The binder covers a long stretch of helical surface on an archaeal prefoldin beta subunit, where glutamates and lysines are interspersed with small hydrophobic patches. The binder is an antibody Fv, and all structures and outcomes described here are computed, with none measured in a laboratory.

Target sequence: MATMDKRQQFSGMVQEHQAITQQIAALQGQLSELEATVDYVKSQPEDRAIYRNAGAVLVEVDDRASLQNDLKSTIERVSLALERYVTRENEIKSAYETLAKELEGSK

Starting Fv: VH: QVQLQQSGAELVKPGASVKLSCKASGYFFTEYYMHWVKQRPGQGLEWIGEIYAGDGDTNYNQIFEGKATLTVDKSSTTAYLQLSSLTSEDSAVYYCARQDPHTNAMDYWGQGTSVTVSS VL: DIVMTQSPSSLTVTAGEKVTMTCKSSQSLEGEWRRRRKRTWYQQIPGQPPKLLIYWAKLRQSGVPDRFTGSGSGTDFTLTISSVQAEDLAVYYCQNSSRGGYTFGVGTKLELK

Folding the sequences together gives this model.
């Protein structure tokens, strides 16, 4: 009885952990791309035209400082989301490791 | 609850080898890296290397290449550090530490194993 | 190739005081968010193994009191204890990670008067 209830809890925790882990990977990938974009823009000569996507067209960036500020703002927003997911992952991980130990001990 | 139980103190002669163990319990051993860290008496922490318990892949501090060998045994959930050609410079406490690959941090540590190389 | 400088090497304070210790890395072209994810603080109470305090520069590990605060700017990252308690007597180590491995600072020893 108690072992069956804990197995149901454990299965739900594993599913949530997998979902959180997938979100972490997605946000990390997004940050990596944004980080690379910031570095790439910084490395361009001052007189080099830089373009951004605007739907179906490319639009020349008139103000690199404004672009860099927009990128940094997006990085901060994504970083805060990533921090929340990593914190939640640590919470779930601790709980399901505890429950897994209890299930092993109850053999 | 995560536990890392390390093997007991070693008193060894110069030139010998020693193999230290770190028995892990309370978590899914194959999902984590295991690190080894050296601390000489009265000194700070020095990273030796890491091993992924899932596939045995290793990464070593350059200073310890040729000195240290990391292995794991999945069936016993045990990590090993072998130190070769011991000298007095190898006298230290050796820690194992688990790392979650998502946080890049060593969140649980063993109690340490003292190795004394006597001449 | 990354040089880590941890300061001060020791602090002697009265219980209740605020303390700050700092780690500096060599100058890096990495962005602040990349450096933040590589920065960790550990506490080692005498006779005990190290214990994780702060990861990703500012996130407290579960069970760490909120008097411990991590922050970072540029090549510097800091650990602050807002009101030192008797149980905080320890050596504190910063850590930076890189592609080639892990580097610990030399430690800051915290003592109480």
């Amino acid at each position: 009885m108690a072992t069956m209830d804990k197995r149901q809890q454990f299965s739900g925790m594993v599913q949530e952990h997998q979902a959180i882990t997938q979100q972490i990977a997605a946000l990390q990938g997004q940050l990596s791309e944004l980080e690379a974009t910031v570095d790439y823009v910084k490395s361009q000569p001052e007189d080099r035209a830089i373009y951004r996507n605007a739907g179906a067209v490319l639009v020349e960036v008139d103000d690199r400082a404004s672009l860099q500020n927009d990128l940094k703002s997006t990085i901060e927003r994504v970083s805060l989301a990533l921090e929340r997911y990593v914190t939640r992952e640590n919470e779930i991980k601790s709980a399901y490791e505890t429950l897994a130990k209890e299930l092993e001990g109850s053999k | 609850q995560v536990q890392l139980q390390q093997s007991g103190a070693e008193l060894v002669k110069p030139g010998a080898s020693v193999k230290l163990s770190c028995k892990a319990s309370g978590y899914f051993f194959t999902e984590y890296y295991m690190h080894w860290v050296k601390q000489r008496p009265g000194q700070g922490l020095e990273w030796i290397g890491e091993i992924y318990a899932g596939d045995g892949d290793t990464n070593y501090n350059q200073i310890f290449e040729g000195k240290a060998t990391l292995t794991v045994d999945k069936s016993s959930t045990t990590a090993y550090l072998q130190l070769s050609s011991l000298t007095s410079e190898d006298s230290a406490v050796y820690y194992c530490a688990r790392q979650d690959p998502h946080t890049n941090a060593m969140d649980y540590w063993g109690q340490g194993t003292s190795v004394t190389v006597s001449s | 190739d990354i040089v880590m400088t941890q300061s001060p090497s020791s602090l002697t304070v009265t219980a209740g005081e605020k303390v700050t210790m700092t780690c500096k890395s060599s100058q890096s072209l990495e962005g602040e968010w990349r450096r933040r994810r590589k920065r960790t603080w550990y506490q080692q109470i005498p006779g005990q193994p190290p214990k994780l305090l702060i990861y990703w520069a500012k996130l407290r590990q579960s069970g760490v009191p909120d008097r411990f605060t991590g922050s970072g700017s540029g090549t510097d990252f800091t650990l602050t204890i807002s009101s030192v308690q008797a149980e905080d007597l320890a050596v504190y180590y910063c850590q930076n990670s890189s592609r080639g491995g892990y580097t610990f600072g030399v430690g800051t020893k915290l003592e109480l008067k």

Numbering runs sequentially along each chain. Binder residues carry the prefix VH or VL, and unprefixed residues belong to the target. At the start, VH Tyr27, Tyr32 and Arg98 gather around Glu97, while VH Asp100 and Asp107 pair with Lys93. The first VL loop reaches Glu35, Asp39 and Ile75, and the second covers Leu82, Glu83 and Val86. This design is the first lead.

VH Asp107Glu is predicted to have no appreciable effect on binding. This CDR-H3 position forms a salt bridge with Lys93 with either acid, suggesting that the flexible lysine accommodates an extra methylene. Elsewhere, VH Phe28 loses its contact with Tyr96. The starting design remains the lead.

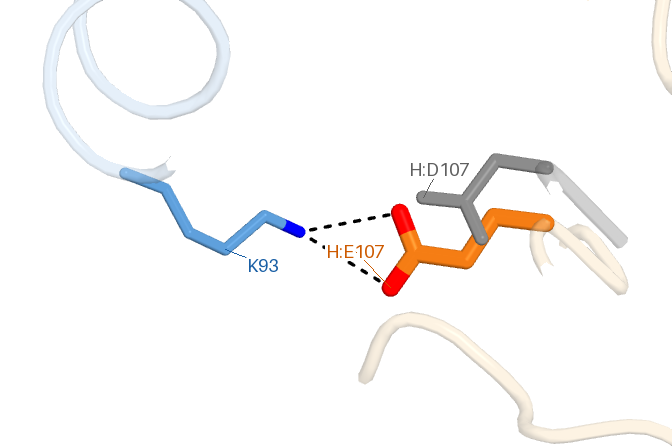
VH Asp107Glu beside Lys93, with the old side chain in gray, the new one in orange and the target in blue. These views use one predicted model apiece and draw its polar contacts as dashes; the text goes by what most predictions agree on, which may be fewer bonds.

Here VH His102Lys raises predicted binding. The histidine in CDR-H3 simply rests against Glu89, whereas lysine keeps that contact, adds a salt bridge to it and packs against Ile24. A hydrocarbon stem ending in a positive charge plausibly suits a site where an aliphatic residue neighbors an acid. VL Trp33 also gains contact with Ser79, and VL Tyr55 with Val86. This design becomes the current lead.

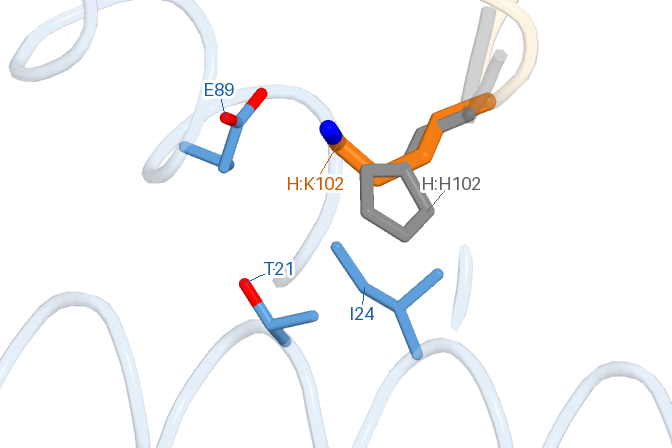
VH His102Lys with Thr21, Ile24 and Glu89.

Benchmarked against the current lead, VH Phe28Tyr + VH Lys102Arg + VL Trp33His ranks far lower for predicted binding. VH Tyr28 gives up the phenylalanine's contact with Ala100, and VH Arg102 keeps the Glu89 salt bridge but leaves Ile24. In CDR-L1, the tryptophan spans Leu31, Glu35, Ile75, Ser79 and Leu82, while the smaller histidine meets only Ile75, Glu76 and Ser79. The Fv shifts, and VH Tyr32 and Arg98 release Glu97. Lost hydrophobic packing is a likely cause, though no single mutation can be blamed, and none is kept.

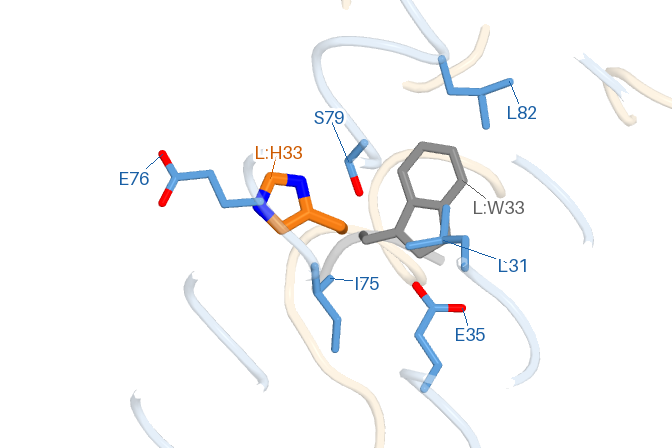
VL Trp33His with Leu31, Glu35, Ile75, Glu76, Ser79 and Leu82.

VL Leu59Met is expected to weaken binding. Like leucine, methionine at this CDR-L2 position lies against Glu83, and it also reaches Val86. Far away, however, VH Phe28 leaves Ala100, and VH Tyr32 and Arg98 lose their bonds to Glu97. These losses may outweigh the local gain, although the contacts do not show how they arise. Leucine stays.

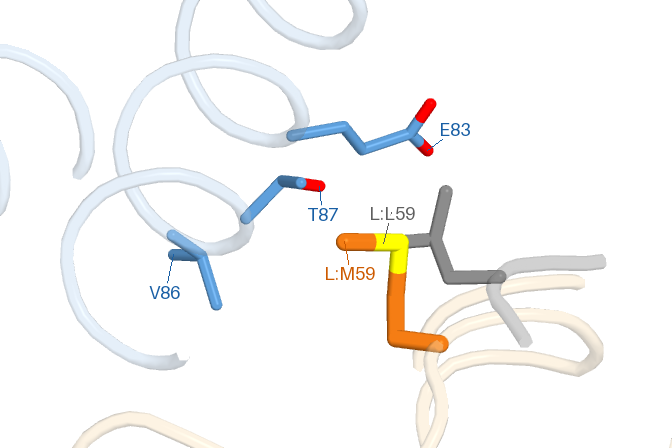
VL Leu59Met with Glu83, Val86 and Thr87.

Here VL Arg34Asn keeps modelled binding about steady. The CDR-L1 arginine packs against Glu35 and forms a salt bridge with it, while the short, neutral asparagine only grazes it. The ion pair seems to contribute little, as is common for charges exposed to water. The current lead retains arginine.

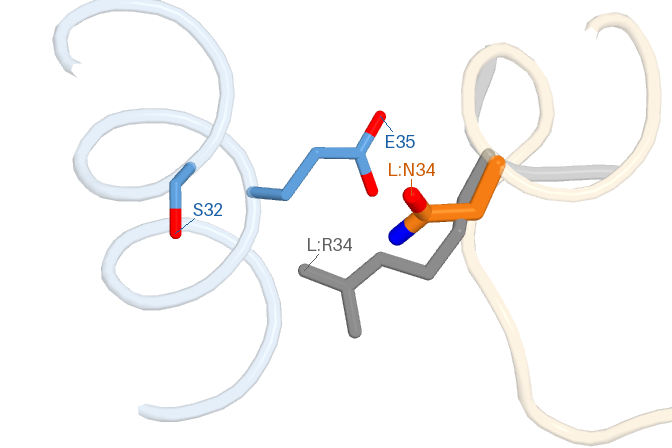
VL Arg34Asn with Ser32 and Glu35.

Compared with the current lead, VH Asp57Asn + VL Lys58Ser ranks higher for computed binding. VH position 57, in CDR-H2, makes no lasting target contact in either form. In CDR-L2, serine surrenders the lysine's salt bridge with Glu83 and scarcely reaches that residue. VH Phe28 gains Glu97 and VL Trp33 trades Leu31 for Glu76, but the salt bridges of VH Arg98 and Asp107 lapse. The contacts offer no clear explanation for the improvement. Both mutations enter the current lead.

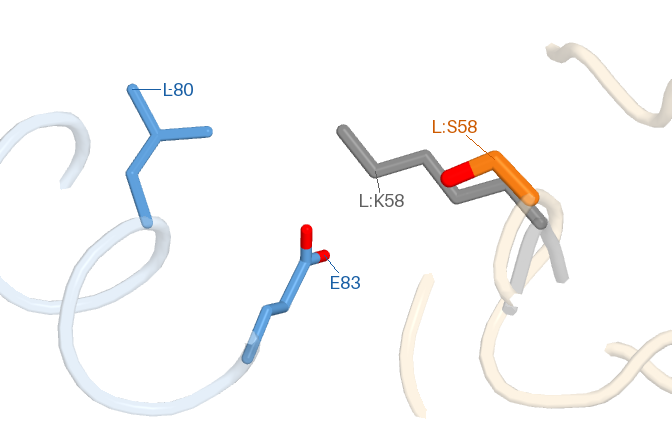
VL Lys58Ser with Leu80 and Glu83.

VH Asp100Ile + VL Tyr55Asp is predicted to weaken binding greatly. In CDR-H3, the aspartate pairs with Lys93 despite lying near the like-charged Glu89, and isoleucine replaces that pairing with packing against Asn90. The framework tyrosine hydrogen-bonds to Asn90, whereas VL Asp55 has no steady partner. The Fv repositions, and VL Trp33 leaves Ile75 and Glu76. Removing two polar links from the middle of the interface may unsettle the whole, but their roles cannot be separated. The pair is discarded.

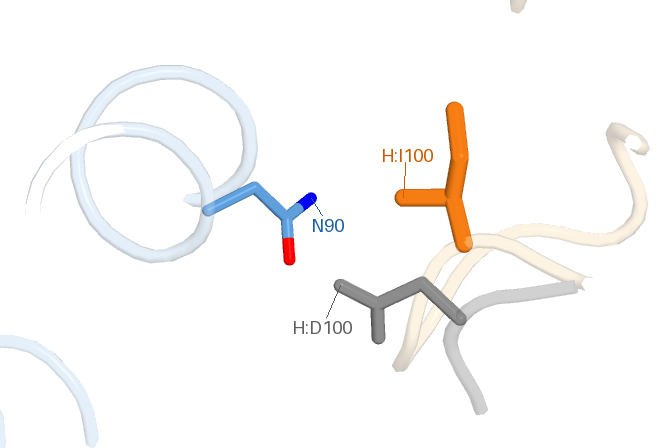
VH Asp100Ile near Asn90, with the old binder laid onto the new pose.

Here VH Ala53Ser leaves predicted binding essentially unchanged. Neither side chain at this CDR-H2 position engages the target, so the added hydroxyl has no partner there. VH Arg98 regains its salt bridge with Glu97 as VH Phe28 loses touch with that residue. The current lead stands.

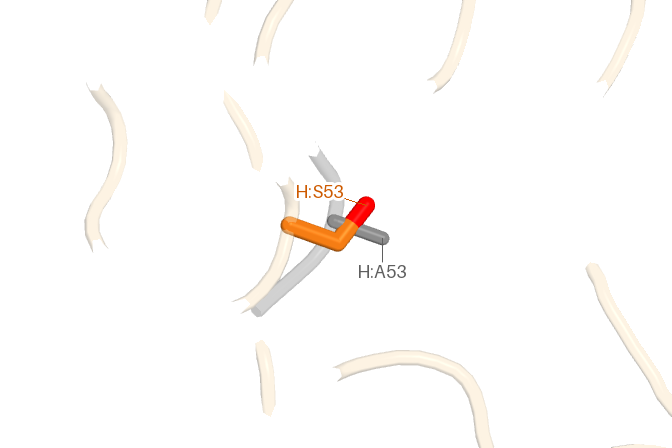
VH Ala53Ser, with no target residue close enough to be drawn.

Set against the current lead, VH Tyr52Asp + VH Ala53Ser + VL Ser62Ala ranks higher for modelled binding. Both CDR-H2 positions stay clear of the target. In CDR-L2, where serine has no stable contact, alanine packs against Asn90 and hydrogen-bonds to it through the backbone, while VL Tyr55 loses its own hydrogen bond there. The salt bridges of VH Arg98 and Asp107 are both present again, and VH Lys102 adds a backbone hydrogen bond with Gln28. A small methyl group may let the loop settle closer, but the alanine is not tested alone. All three mutations join the current lead.

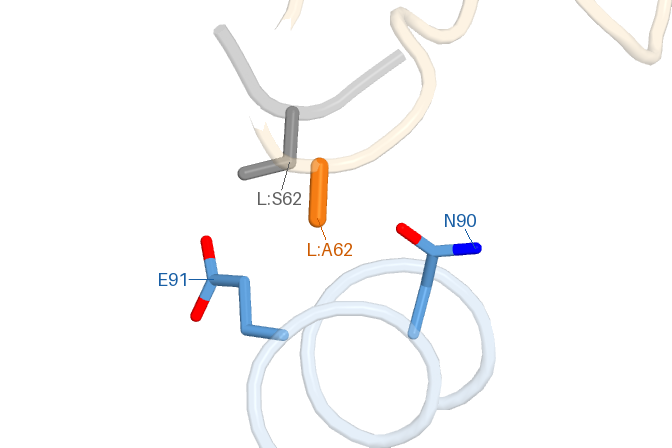
VL Ser62Ala with Asn90 and Glu91.

VH Lys102His + VL Leu29Arg + VL Arg37Ile is computed to weaken binding severely. No reliable placement of the Fv emerges, so only the old contacts can be described. VH Lys102 engages Ile24, Gln28 and Glu89. In CDR-L1, VL Leu29 makes a backbone hydrogen bond with Lys42, and VL Arg37 pairs with Glu35. The mutations remove two cations that face acids and may place another near a lysine. Histidine at VH 102 is compatible with the starting pose, so the VL changes probably contribute. The current lead is unchanged.

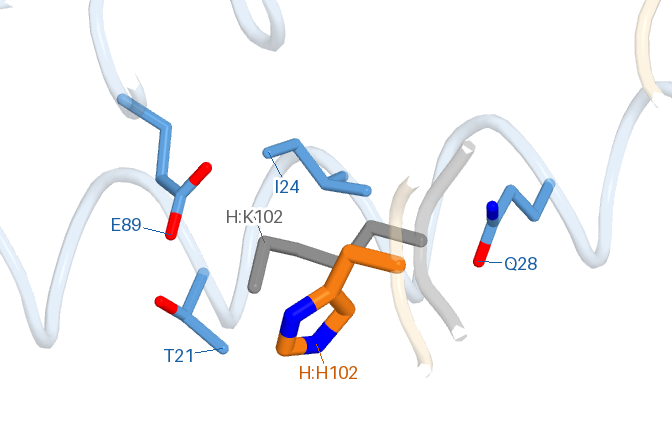
VH Lys102His with Thr21, Ile24, Gln28 and Glu89.

Here VH Asp107Glu, now made in the current lead, keeps expected binding about level. Glutamate again preserves the salt bridge with Lys93, and VH Lys102 now lies near that same positive charge. The length of this acid appears to matter little in either background. Aspartate stays.

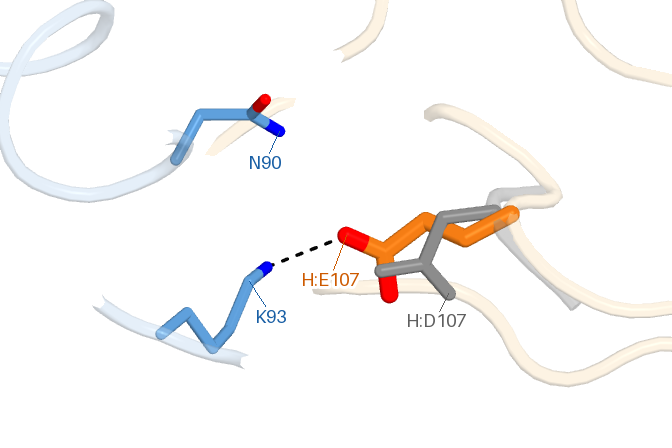
VH Asp107Glu with Asn90 and Lys93.

Benchmarked against the current lead, VH Asp107Glu + VH Tyr108Ile + VL Tyr55Arg ranks far lower for predicted binding. The model cannot place this Fv with confidence. In the lead, VH Asp107 pairs with Lys93, VH Tyr108 just brushes Ser94, and VL Tyr55 lies against Val86 and Asn90. Since the glutamate is tolerated alone, suspicion falls on the two lost rings. Arginine, in particular, may be a poor cover for a valine. None of the three is retained.

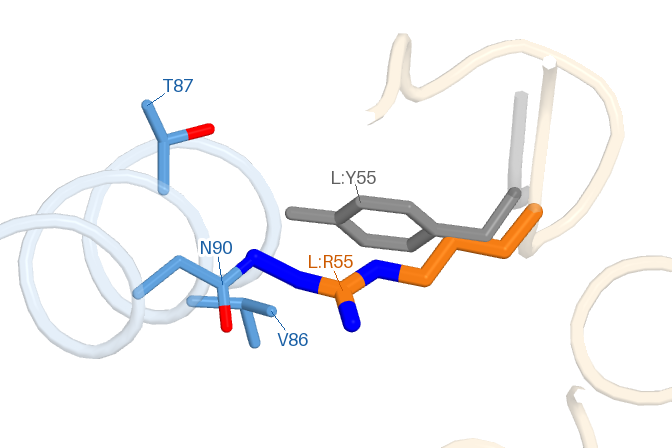
VL Tyr55Arg with Val86, Thr87 and Asn90.

VL Leu29Asp + VL Arg34Tyr is expected to weaken binding sharply. The lead's VL Leu29 has its backbone bond with Lys42, and VL Arg34 packs against Glu35 while pairing with Asp39, but the variant has no dependable pose. Both mutations make CDR-L1 less positive beside an acidic patch. Because asparagine is tolerated at VL 34 in an earlier lead, the tyrosine's bulk or the new aspartate may matter more than the missing arginine. The current lead holds.

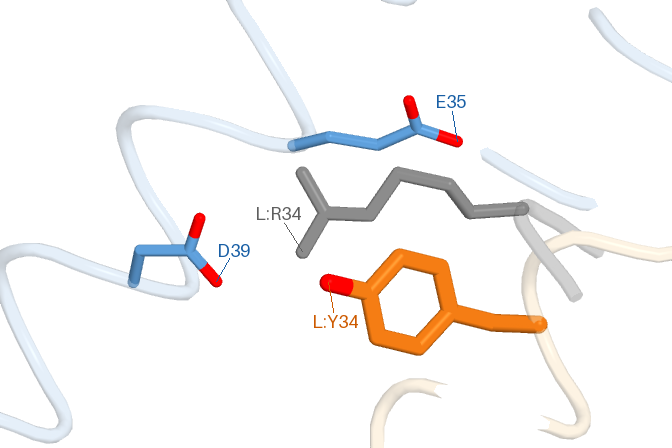
VL Arg34Tyr with Glu35 and Asp39, the variant laid onto the earlier design's pose.

Here VL Arg37Ile + VL Ala62Ser lowers modelled binding substantially. Isoleucine cannot replace the arginine's salt bridge with Glu35, and serine reverts the residue that sits against Asn90. With no trustworthy pose, the new contacts are unknown. Earlier leads dock with VL Ser62, and both designs containing VL Ile37 lose their pose, which points toward the arginine's importance without isolating it. Neither mutation is carried forward.

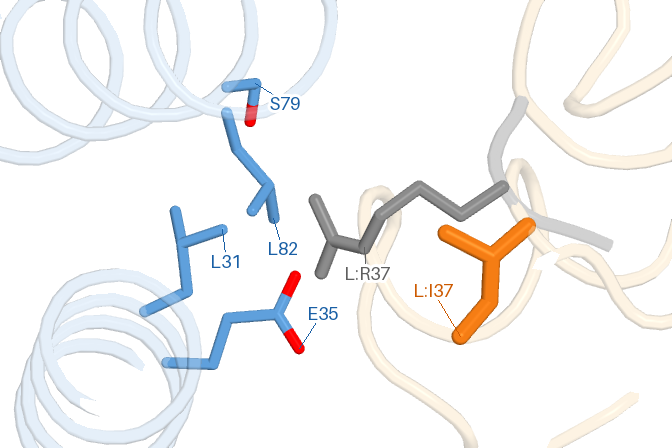
VL Arg37Ile with Leu31, Glu35, Ser79 and Leu82.

Relative to the current lead, VH Phe28Ser + VL Arg34Tyr + VL Tyr55Phe ranks far lower for computed binding. Again the Fv cannot be positioned reliably. Serine removes the CDR-H1 ring that rests on Ala100 and Lys101, tyrosine replaces the partner of Asp39, and phenylalanine keeps a ring for Val86 but lacks a hydroxyl near Asn90. Both ends of the interface change along with its middle, so the cause is unresolved. These mutations are dropped.

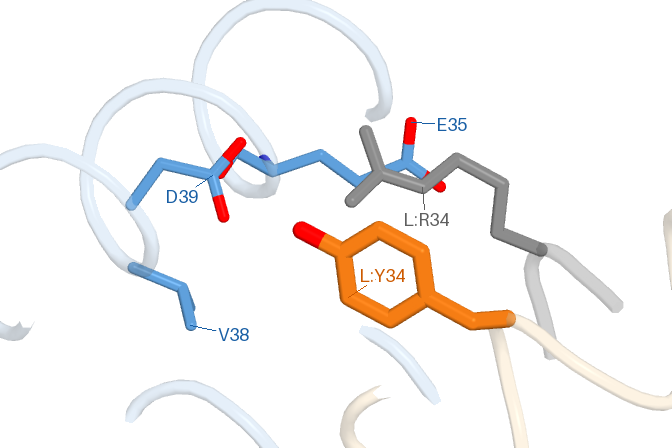
VL Arg34Tyr with Glu35, Val38 and Asp39.

The best design overall carries VH Tyr52Asp + VH Ala53Ser + VH Asp57Asn + VH His102Lys + VL Lys58Ser + VL Ser62Ala. Its interface is confidently modelled, and its predicted binding is far better than that of the start.

Final Fv: VH: QVQLQQSGAELVKPGASVKLSCKASGYFFTEYYMHWVKQRPGQGLEWIGEIDSGDGNTNYNQIFEGKATLTVDKSSTTAYLQLSSLTSEDSAVYYCARQDPKTNAMDYWGQGTSVTVSS VL: DIVMTQSPSSLTVTAGEKVTMTCKSSQSLEGEWRRRRKRTWYQQIPGQPPKLLIYWASLRQAGVPDRFTGSGSGTDFTLTISSVQAEDLAVYYCQNSSRGGYTFGVGTKLELK

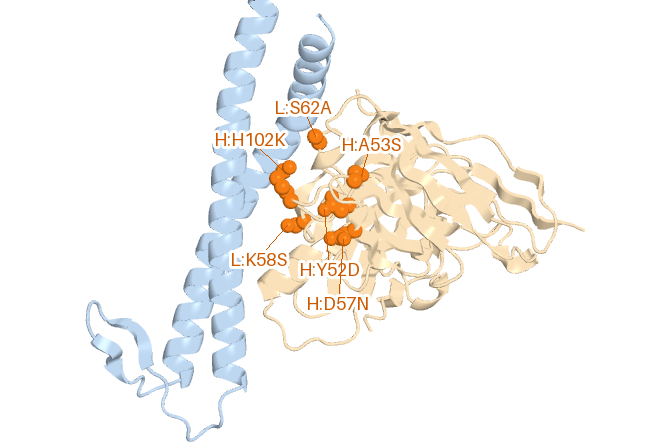
The final complex, with the target in pale blue, the binder in pale orange and the side chains that differ from the start as orange spheres.

The predictions favor a binder that meets this target's charges in selected places and covers its hydrophobic patches with rings. The clearest preference is for lysine at VH 102, bridging Ile24 and Glu89. Lys93 is served by VH Asp100 and either acid at VH 107, Glu97 by VH Tyr32 and Arg98, and Glu35 by VL Arg37. Salt bridges from VL 34 and 58 appear dispensable.

Aromatic cover comes from VH Phe28 at Ala100, VL Trp33 around Ile75, and VL Tyr55 and Trp56 at Val86. Leucine is preferred to methionine at VL 59, and a small alanine at VL 62 fits against Asn90. The predictions discourage shrinking the interface rings, putting a charge at VL 55, replacing VH Asp100 or VL Arg37 with a hydrophobic residue, and altering VL Leu29 or placing tyrosine at VL 34, though each of these cautions rests on mutations made in combination.